Researcher: What is the target, and where does the binder sit?

Modeller: The target is a DUF4333 domain-containing protein from Mycobacteriaceae. Its site combines an exposed strand edge with a neighbouring helix and loops, where hydrophobic side chains lie among charged ones. The binder is a 94-residue minibinder.

Researcher: The target sequence is: MMRVRVGAAVLMGLVALSPAACSSKTTVKSDDAAKQVVKLVSDQNKFTPTDVKCPSDVEATKGAQFDCHFTGPRKVQYVAHMKIVKVDGERITCDIKVEKAP

The starting binder is: SFEARDAQGDGILMLMFFLDYLDELEKQGFDKEKIERIKKVIREVMKEIREKRLENLSEDDLLDLILKRARENGVDLSEVYIIFKEFIKSYRSQ

In silico complex, binder last:
Amino acid sequence: MMRVRVGAAVLMGLVALSPAACSSKTTVKSDDAAKQVVKLVSDQNKFTPTDVKCPSDVEATKGAQFDCHFTGPRKVQYVAHMKIVKVDGERITCDIKVEKAP
Amino acid sequence: SFEARDAQGDGILMLMFFLDYLDELEKQGFDKEKIERIKKVIREVMKEIREKRLENLSEDDLLDLILKRARENGVDLSEVYIIFKEFIKSYRSQ
């Protein structure tokens, strides 16, 4: 005659420890931004600007805006309005709108 | 990595450079009224490109849009064509 014992409850307590967030900020290097302005202007325009100037070390956050400047044909001054639209780790996506500088 | 995209539409920057060329022609003594009418045509083409989000526009596609709008505005088509072609020549020499 076998006696069946009812119930060893195995308690599995899962304590989820969230690691402390590392404060590491990605920045846009002025050289990288300038290269993208050169690429955009030269790809569909048989003109390559040589004097593109962008601010240094812009913090890479969605919605951040900064301006690069360059000289267009006929020495007309232009501004490239840069807007960061996506940050995915170290991958930064930026929109460019170009207009004549005031 | 850092990747940038054109947010205004294909050909817009070339047309801005064309507007600058037209301003230079006016300074050189070209008819101011004719230049301003051509500039209006170019601004309307830029507006159409932006509103319709036209993409992959060749130089010939831009010229076709310009000539269509020039006709609608009563602007001399052969004059617009010549001025645009002279712009492209000057543009390529830079």

How do they fit together?

Modeller: All structures and binding changes here are computed, not measured. The binder's opening strand pairs with the target's backbone at Ile92, Cys94 and Ile96. Its first helix lays Leu13 and Phe17 against a patch including target Val41, Tyr78 and Val98, while its fourth helix meets the loops bearing target Phe47 and Arg74. Each round starts from the best binder so far, the working design.

Researcher: What does p.Leu13Phe do in the first helix?

Modeller: It is predicted to weaken binding greatly. Binder Leu13 nestles against target Val41 and Val98, whereas the phenylalanine variant cannot be placed reliably. A rigid ring may be too bulky for that space.

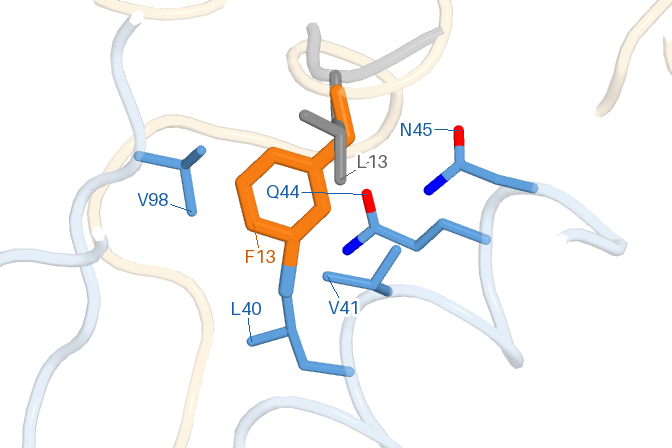
The p.Leu13Phe swap, with the old side chain gray, the new one orange, and target residues including Val41 and Val98 blue. In every panel, a dashed line is a polar contact in that particular model; the description keeps to bonds found in a majority of the models.

Researcher: And p.Asp6Gly/p.Phe17Leu, in the strand and first helix?

Modeller: Computed binding goes down sharply. Binder Asp6 ordinarily touches target Leu40, and Phe17 reaches target Val41, Asn45, Phe47, Pro73 and Tyr78. The variant has no dependable bound arrangement. Glycine could loosen the strand and leucine could underfill the patch, but their effects are not separated.

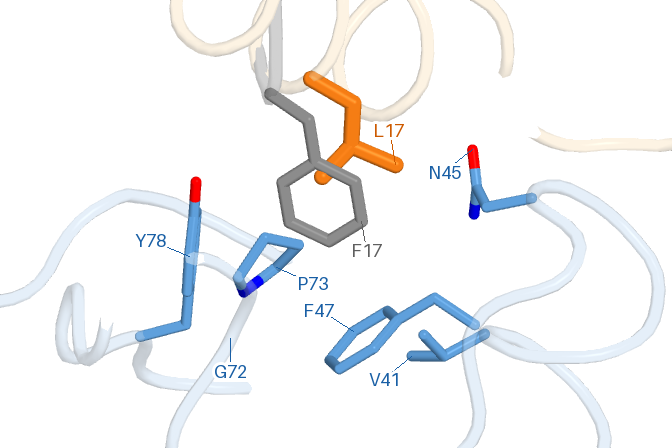
The p.Phe17Leu swap amid target Val41, Phe47, Pro73 and Tyr78.

Researcher: What about p.Asp10Glu, in the loop after the strand?

Modeller: Predicted binding is essentially unchanged, so the swap is not kept. Aspartate only grazes target Gln44, and the longer glutamate finds no lasting partner. Binder Tyr91 also loses contact with target Pro73, at no evident cost.

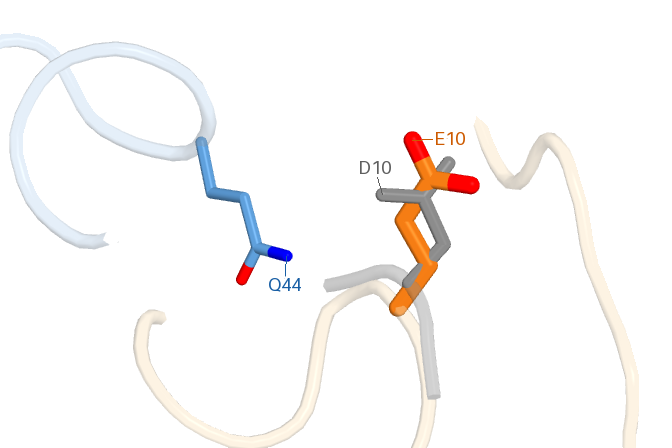
The p.Asp10Glu swap beside target Gln44.

Researcher: How does p.Ala7Leu/p.Leu13Tyr fare?

Modeller: Computed binding falls steeply. Binder Ala7, just past the strand, lies against target Asp95 and Lys97 and shares a backbone hydrogen bond with Ile96. After the swaps, no trustworthy complex emerges. Another ring at binder position 13 may be responsible, though the larger residue at 7 could contribute.

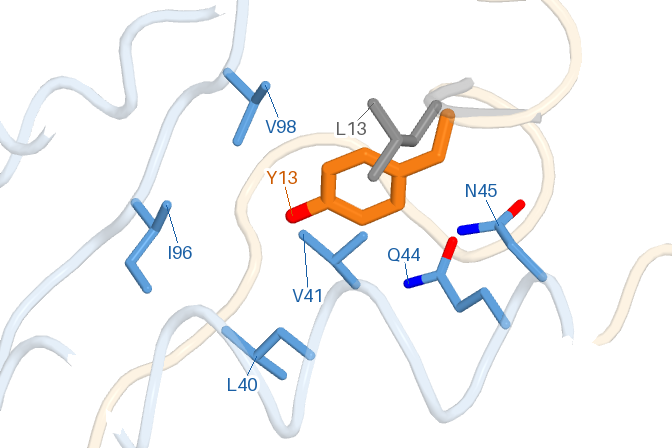
The p.Leu13Tyr swap with target Leu40, Val41, Ile96 and Val98.

Researcher: And p.Ala7Lys/p.Leu13Ala, at the same positions?

Modeller: This pair is predicted to weaken binding severely, again leaving the binder's placement uncertain. Alanine may leave a gap beside target Val41 and Val98, while lysine would bring positive charge near target Lys97 as well as Asp95. Either swap could be at fault.

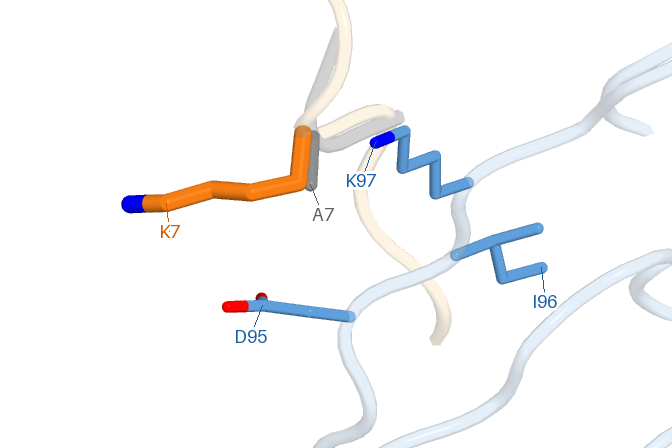
The p.Ala7Lys swap alongside target Asp95, Ile96 and Lys97.

Researcher: What happens with p.Ala4Phe, within the strand?

Modeller: Computed binding goes far down. Alanine touches target Gln36 and Ile96, and phenylalanine additionally reaches Val37, Leu40, Met82 and Cys94. However, backbone hydrogen bonds from binder position 4 to target Gln36 and from binder Arg5 to target Ile96 disappear. The ring probably disturbs the strand pairing, costing more than the added packing repays.

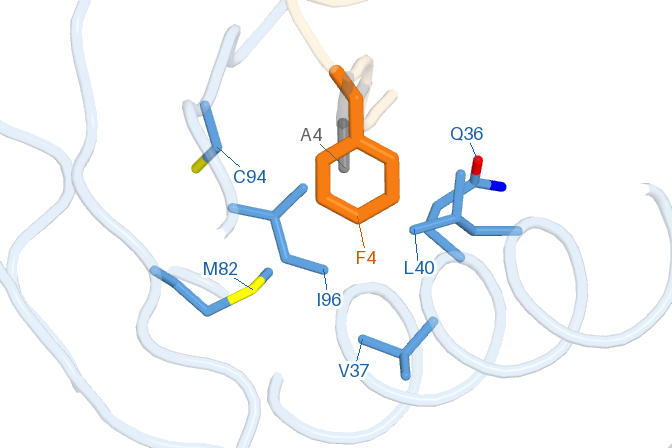
The p.Ala4Phe swap among target Gln36, Leu40, Met82 and Ile96.

Researcher: What about p.Gln8Asn/p.Glu24Tyr, in the loop and first helix?

Modeller: The pair is predicted to strengthen binding, and both swaps enter the working design. Like glutamine, binder Asn8 touches target Lys97 and Val98 and hydrogen-bonds to the latter's backbone. Binder Glu24 has no stable partner, but Tyr24 rests against target Arg74, while binder Ala7 loses touch with target Asp95. An aromatic face suits arginine's flat charged group, which may explain the gain, although neither swap appears alone.

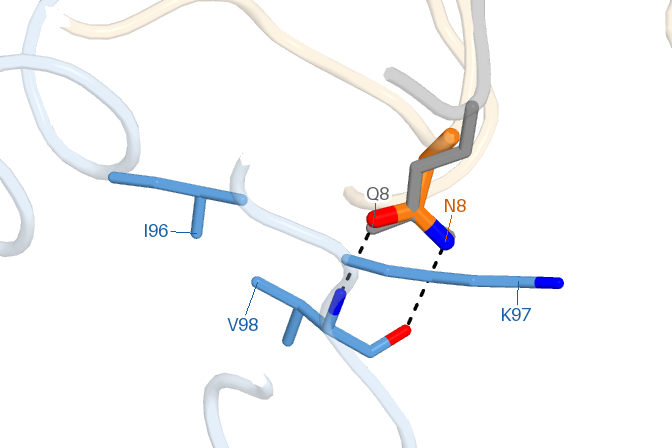
The p.Gln8Asn swap near target Ile96, Lys97 and Val98.

Researcher: And p.Ser1His, at the binder's tip?

Modeller: Computed binding holds level, and serine stays. Histidine retains the backbone hydrogen bond to target Ile92 and adds one to Glu90. These are main-chain interactions, so the side chain may matter little.

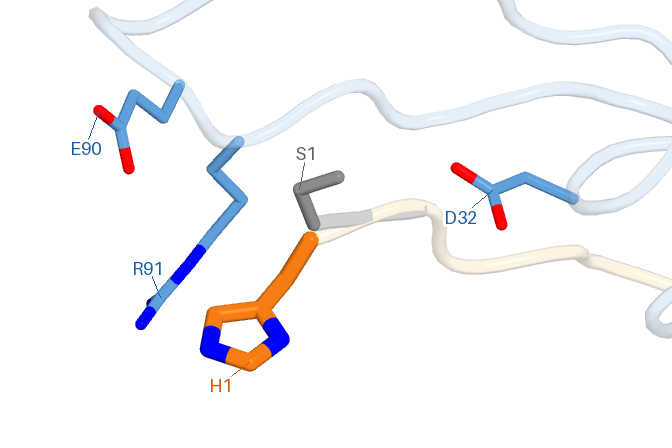
The p.Ser1His swap with target Asp32, Glu90 and Arg91.

Researcher: How does the first helix take p.Leu13Met/p.Asp20Pro?

Modeller: Predicted binding drops heavily. Methionine keeps leucine's contacts and adds target Leu40 and Asn45. Binder Asp20 forms a hydrogen bond with target Tyr78 and a salt bridge with Lys100; proline loses both, merely touching target Arg74 and Val76. Binder Met16 also leaves target Tyr78. Lost polar bonds and proline's tendency to bend helices are plausible causes, though methionine may share the blame.

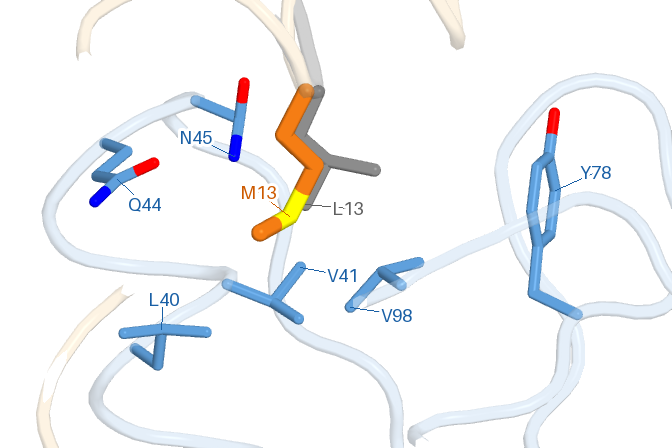
The p.Leu13Met swap facing target Leu40, Val41, Asn45 and Val98.

Researcher: What does p.Asp6Leu do in the strand?

Modeller: It is predicted to weaken binding. The side chain trades target Leu40 for Ile96. Nearby, binder Arg5 shifts its packing from target Thr93 to Asp95, and binder Ala7 loses target Lys97, suggesting that the strand sits less comfortably.

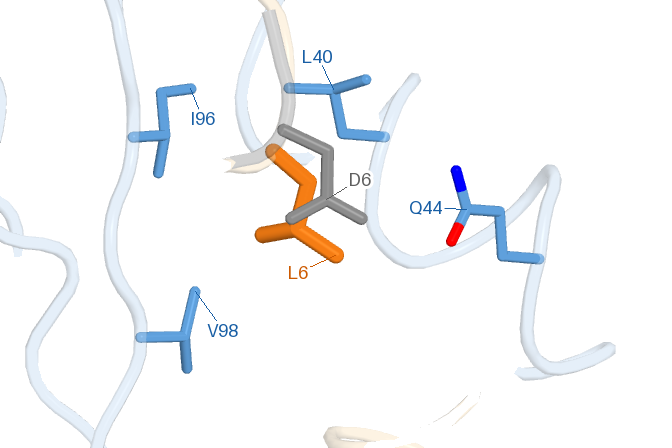
The p.Asp6Leu swap near target Leu40, Gln44 and Ile96.

Researcher: And p.Asp20Phe by itself?

Modeller: Computed binding goes down a long way. The ring touches target Val76, Tyr78 and Lys100 but cannot supply aspartate's hydrogen bond or salt bridge, and binder Met16 again loses target Tyr78. This round isolates position 20 and suggests that polar pairing matters more there than covered surface.

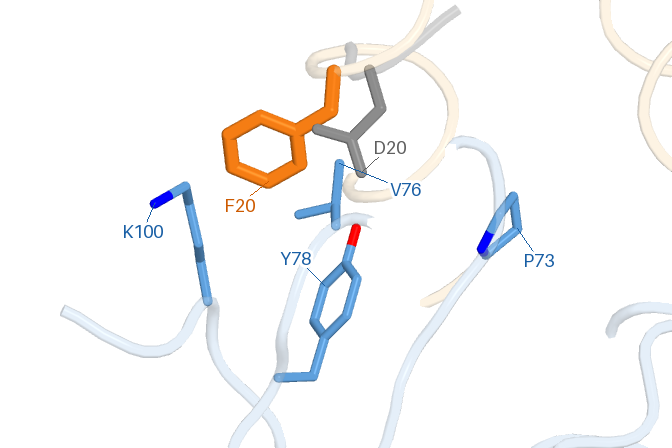
The p.Asp20Phe swap beside target Val76, Tyr78 and Lys100.

Researcher: What comes of p.Met14Lys/p.Ser90Asp, in the first and fourth helices?

Modeller: Computed binding goes up, and both swaps are carried forward. Binder position 14 only brushes target Gln44 and Asn45 with either residue. At binder position 90, a hydrogen bond to target Arg74 becomes a salt bridge. Binder Gln94 also gains target Phe47, while binder Met16 loses target Val98. The charge pair is a likely contributor, but this round does not isolate it.

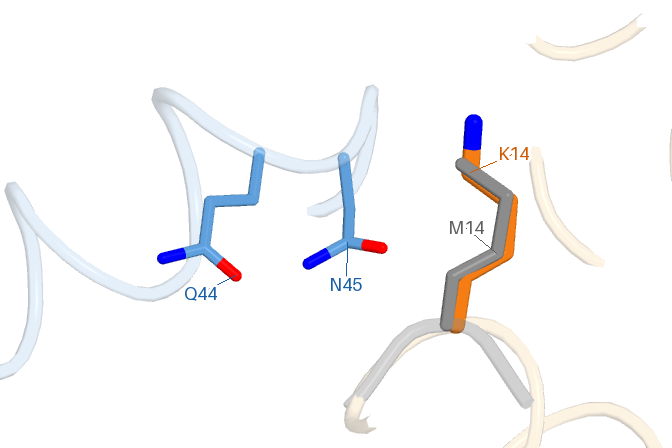
The p.Met14Lys swap next to target Gln44 and Asn45.

Researcher: What about p.Asn8Gln/p.Tyr24Glu, restoring the starting residues there?

Modeller: The reversal is predicted to weaken binding, so Asn8 and Tyr24 stay. Binder position 8 keeps its contacts, but Glu24 only skims target Arg74. Binder Phe17 loses target Val41, and binder Tyr91 and Gln94 lose target Phe47, despite contacts gained elsewhere. This supports the pair's value without dividing the credit.

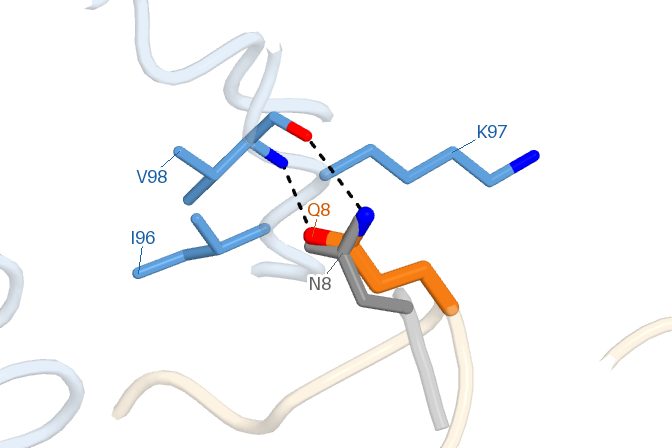
The p.Asn8Gln swap alongside target Ile96, Lys97 and Val98.

Researcher: And p.Asp90Trp/p.Tyr91Leu, in the fourth helix?

Modeller: Computed binding goes down. Tryptophan leans against target Pro73 and Arg74 but gives up the salt bridge, while leucine keeps tyrosine's contacts with target Asn45, Phe47 and Pro73. Binder Lys14 gains a hydrogen bond to target Gln44's backbone, and binder Asp20 loses packing against target Tyr78. The missing charge at 90 seems the likeliest cause.

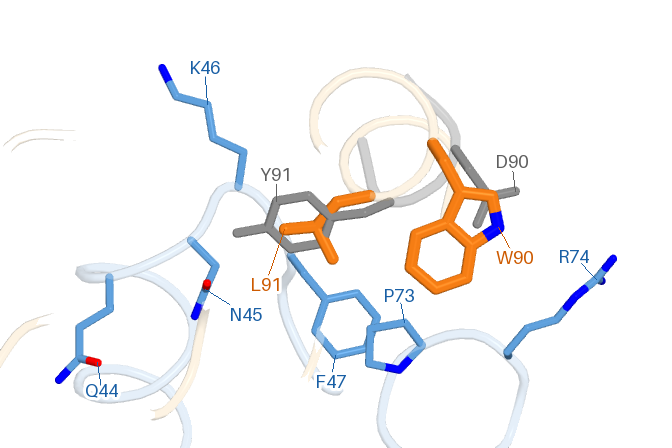
The p.Asp90Trp/p.Tyr91Leu swaps with target Asn45, Phe47, Pro73 and Arg74.

Researcher: How does p.Asp20Trp/p.Arg92Tyr fare?

Modeller: It is predicted to weaken binding greatly. Tryptophan touches target Tyr78, Glu99 and Lys100 without aspartate's polar bonds, and binder Asn8 and Met16 lose packing against target Val98 and Tyr78, respectively. In the fourth helix, Tyr92 keeps arginine's contact with target Lys46 and adds Asn45. The result fits the other Asp20 replacements, though tyrosine's share is unknown.

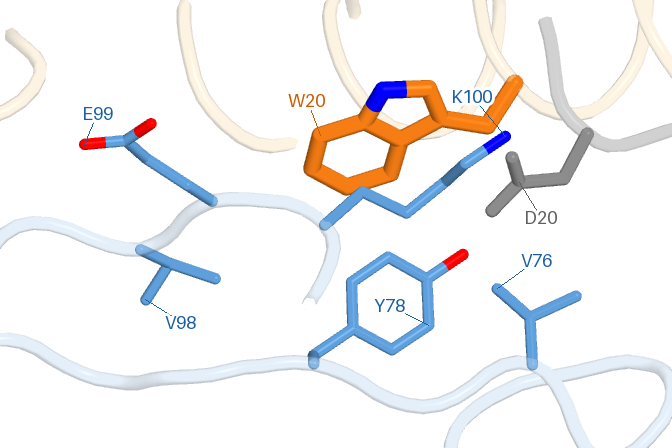
The p.Asp20Trp swap near target Tyr78, Glu99 and Lys100.

Researcher: And p.Tyr91Leu by itself?

Modeller: Computed binding goes up, and leucine joins the working design. Both side chains touch target Asn45, Phe47 and Pro73, so the contacts do not explain the gain. It does point to p.Asp90Trp as the harmful member of the earlier pair.

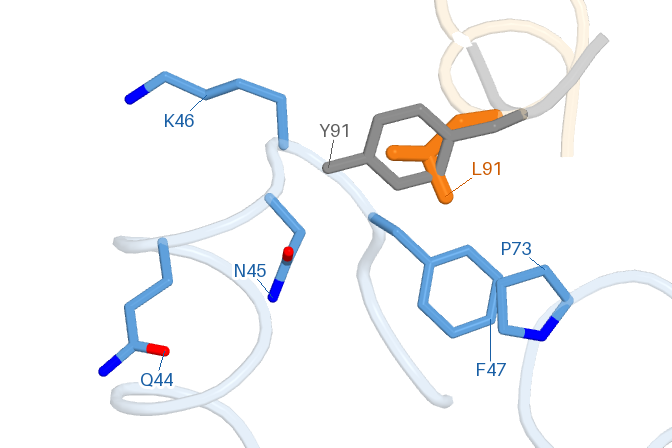
The p.Tyr91Leu swap facing target Asn45, Phe47 and Pro73.

Researcher: What does p.Asp6Leu do in this working design?

Modeller: Once more it is predicted to weaken binding, and aspartate stays. Here binder Asp6 touches target Leu40 and hydrogen-bonds to Gln44. Leucine exchanges these for contact with target Ile96, and binder Arg5 again loses target Thr93. A short polar side chain apparently seats this strand better.

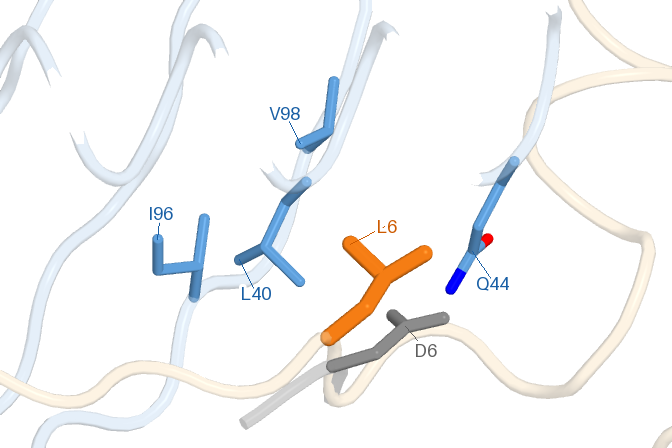
The p.Asp6Leu swap among target Leu40, Gln44, Ile96 and Val98.

Researcher: Which design comes out best overall?

Modeller: The one carrying p.Gln8Asn/p.Met14Lys/p.Glu24Tyr/p.Ser90Asp/p.Tyr91Leu. Its predicted binding is far stronger than the starting binder's, and its interface is modelled with confidence.

Its sequence is: SFEARDANGDGILKLMFFLDYLDYLEKQGFDKEKIERIKKVIREVMKEIREKRLENLSEDDLLDLILKRARENGVDLSEVYIIFKEFIKDLRSQ

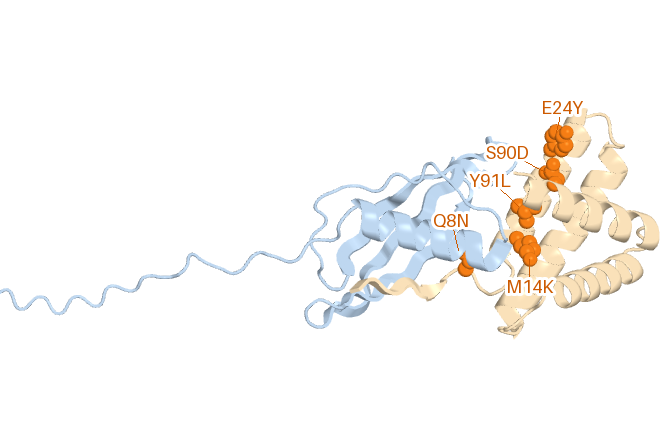
The whole final complex, with the target pale blue, the binder pale orange, and side chains that differ from the start as orange spheres.

Researcher: So what does this target want from a binder?

Modeller: The predictions favor an undisturbed strand paired along target Ile92 to Ile96, with binder Phe2 tucked against the target, a small residue at 4 and aspartate at 6. In the binder's first helix, they favor keeping Leu13 and Phe17 on the hydrophobic patch, though the evidence for Phe17 comes from a paired swap.

Around that patch, they favor acidic side chains facing basic ones: binder Asp20 with target Lys100, which binder Asp23 also reaches in the final complex, and binder Asp90 with target Arg74. Binder Tyr24 together with Asn8 is preferred, as is leucine over tyrosine at 91. They disfavor aromatic rings at binder positions 4 and 13, and trading the aspartates at 6, 20 or 90 for hydrophobic bulk, even where the replacement touches more of the target.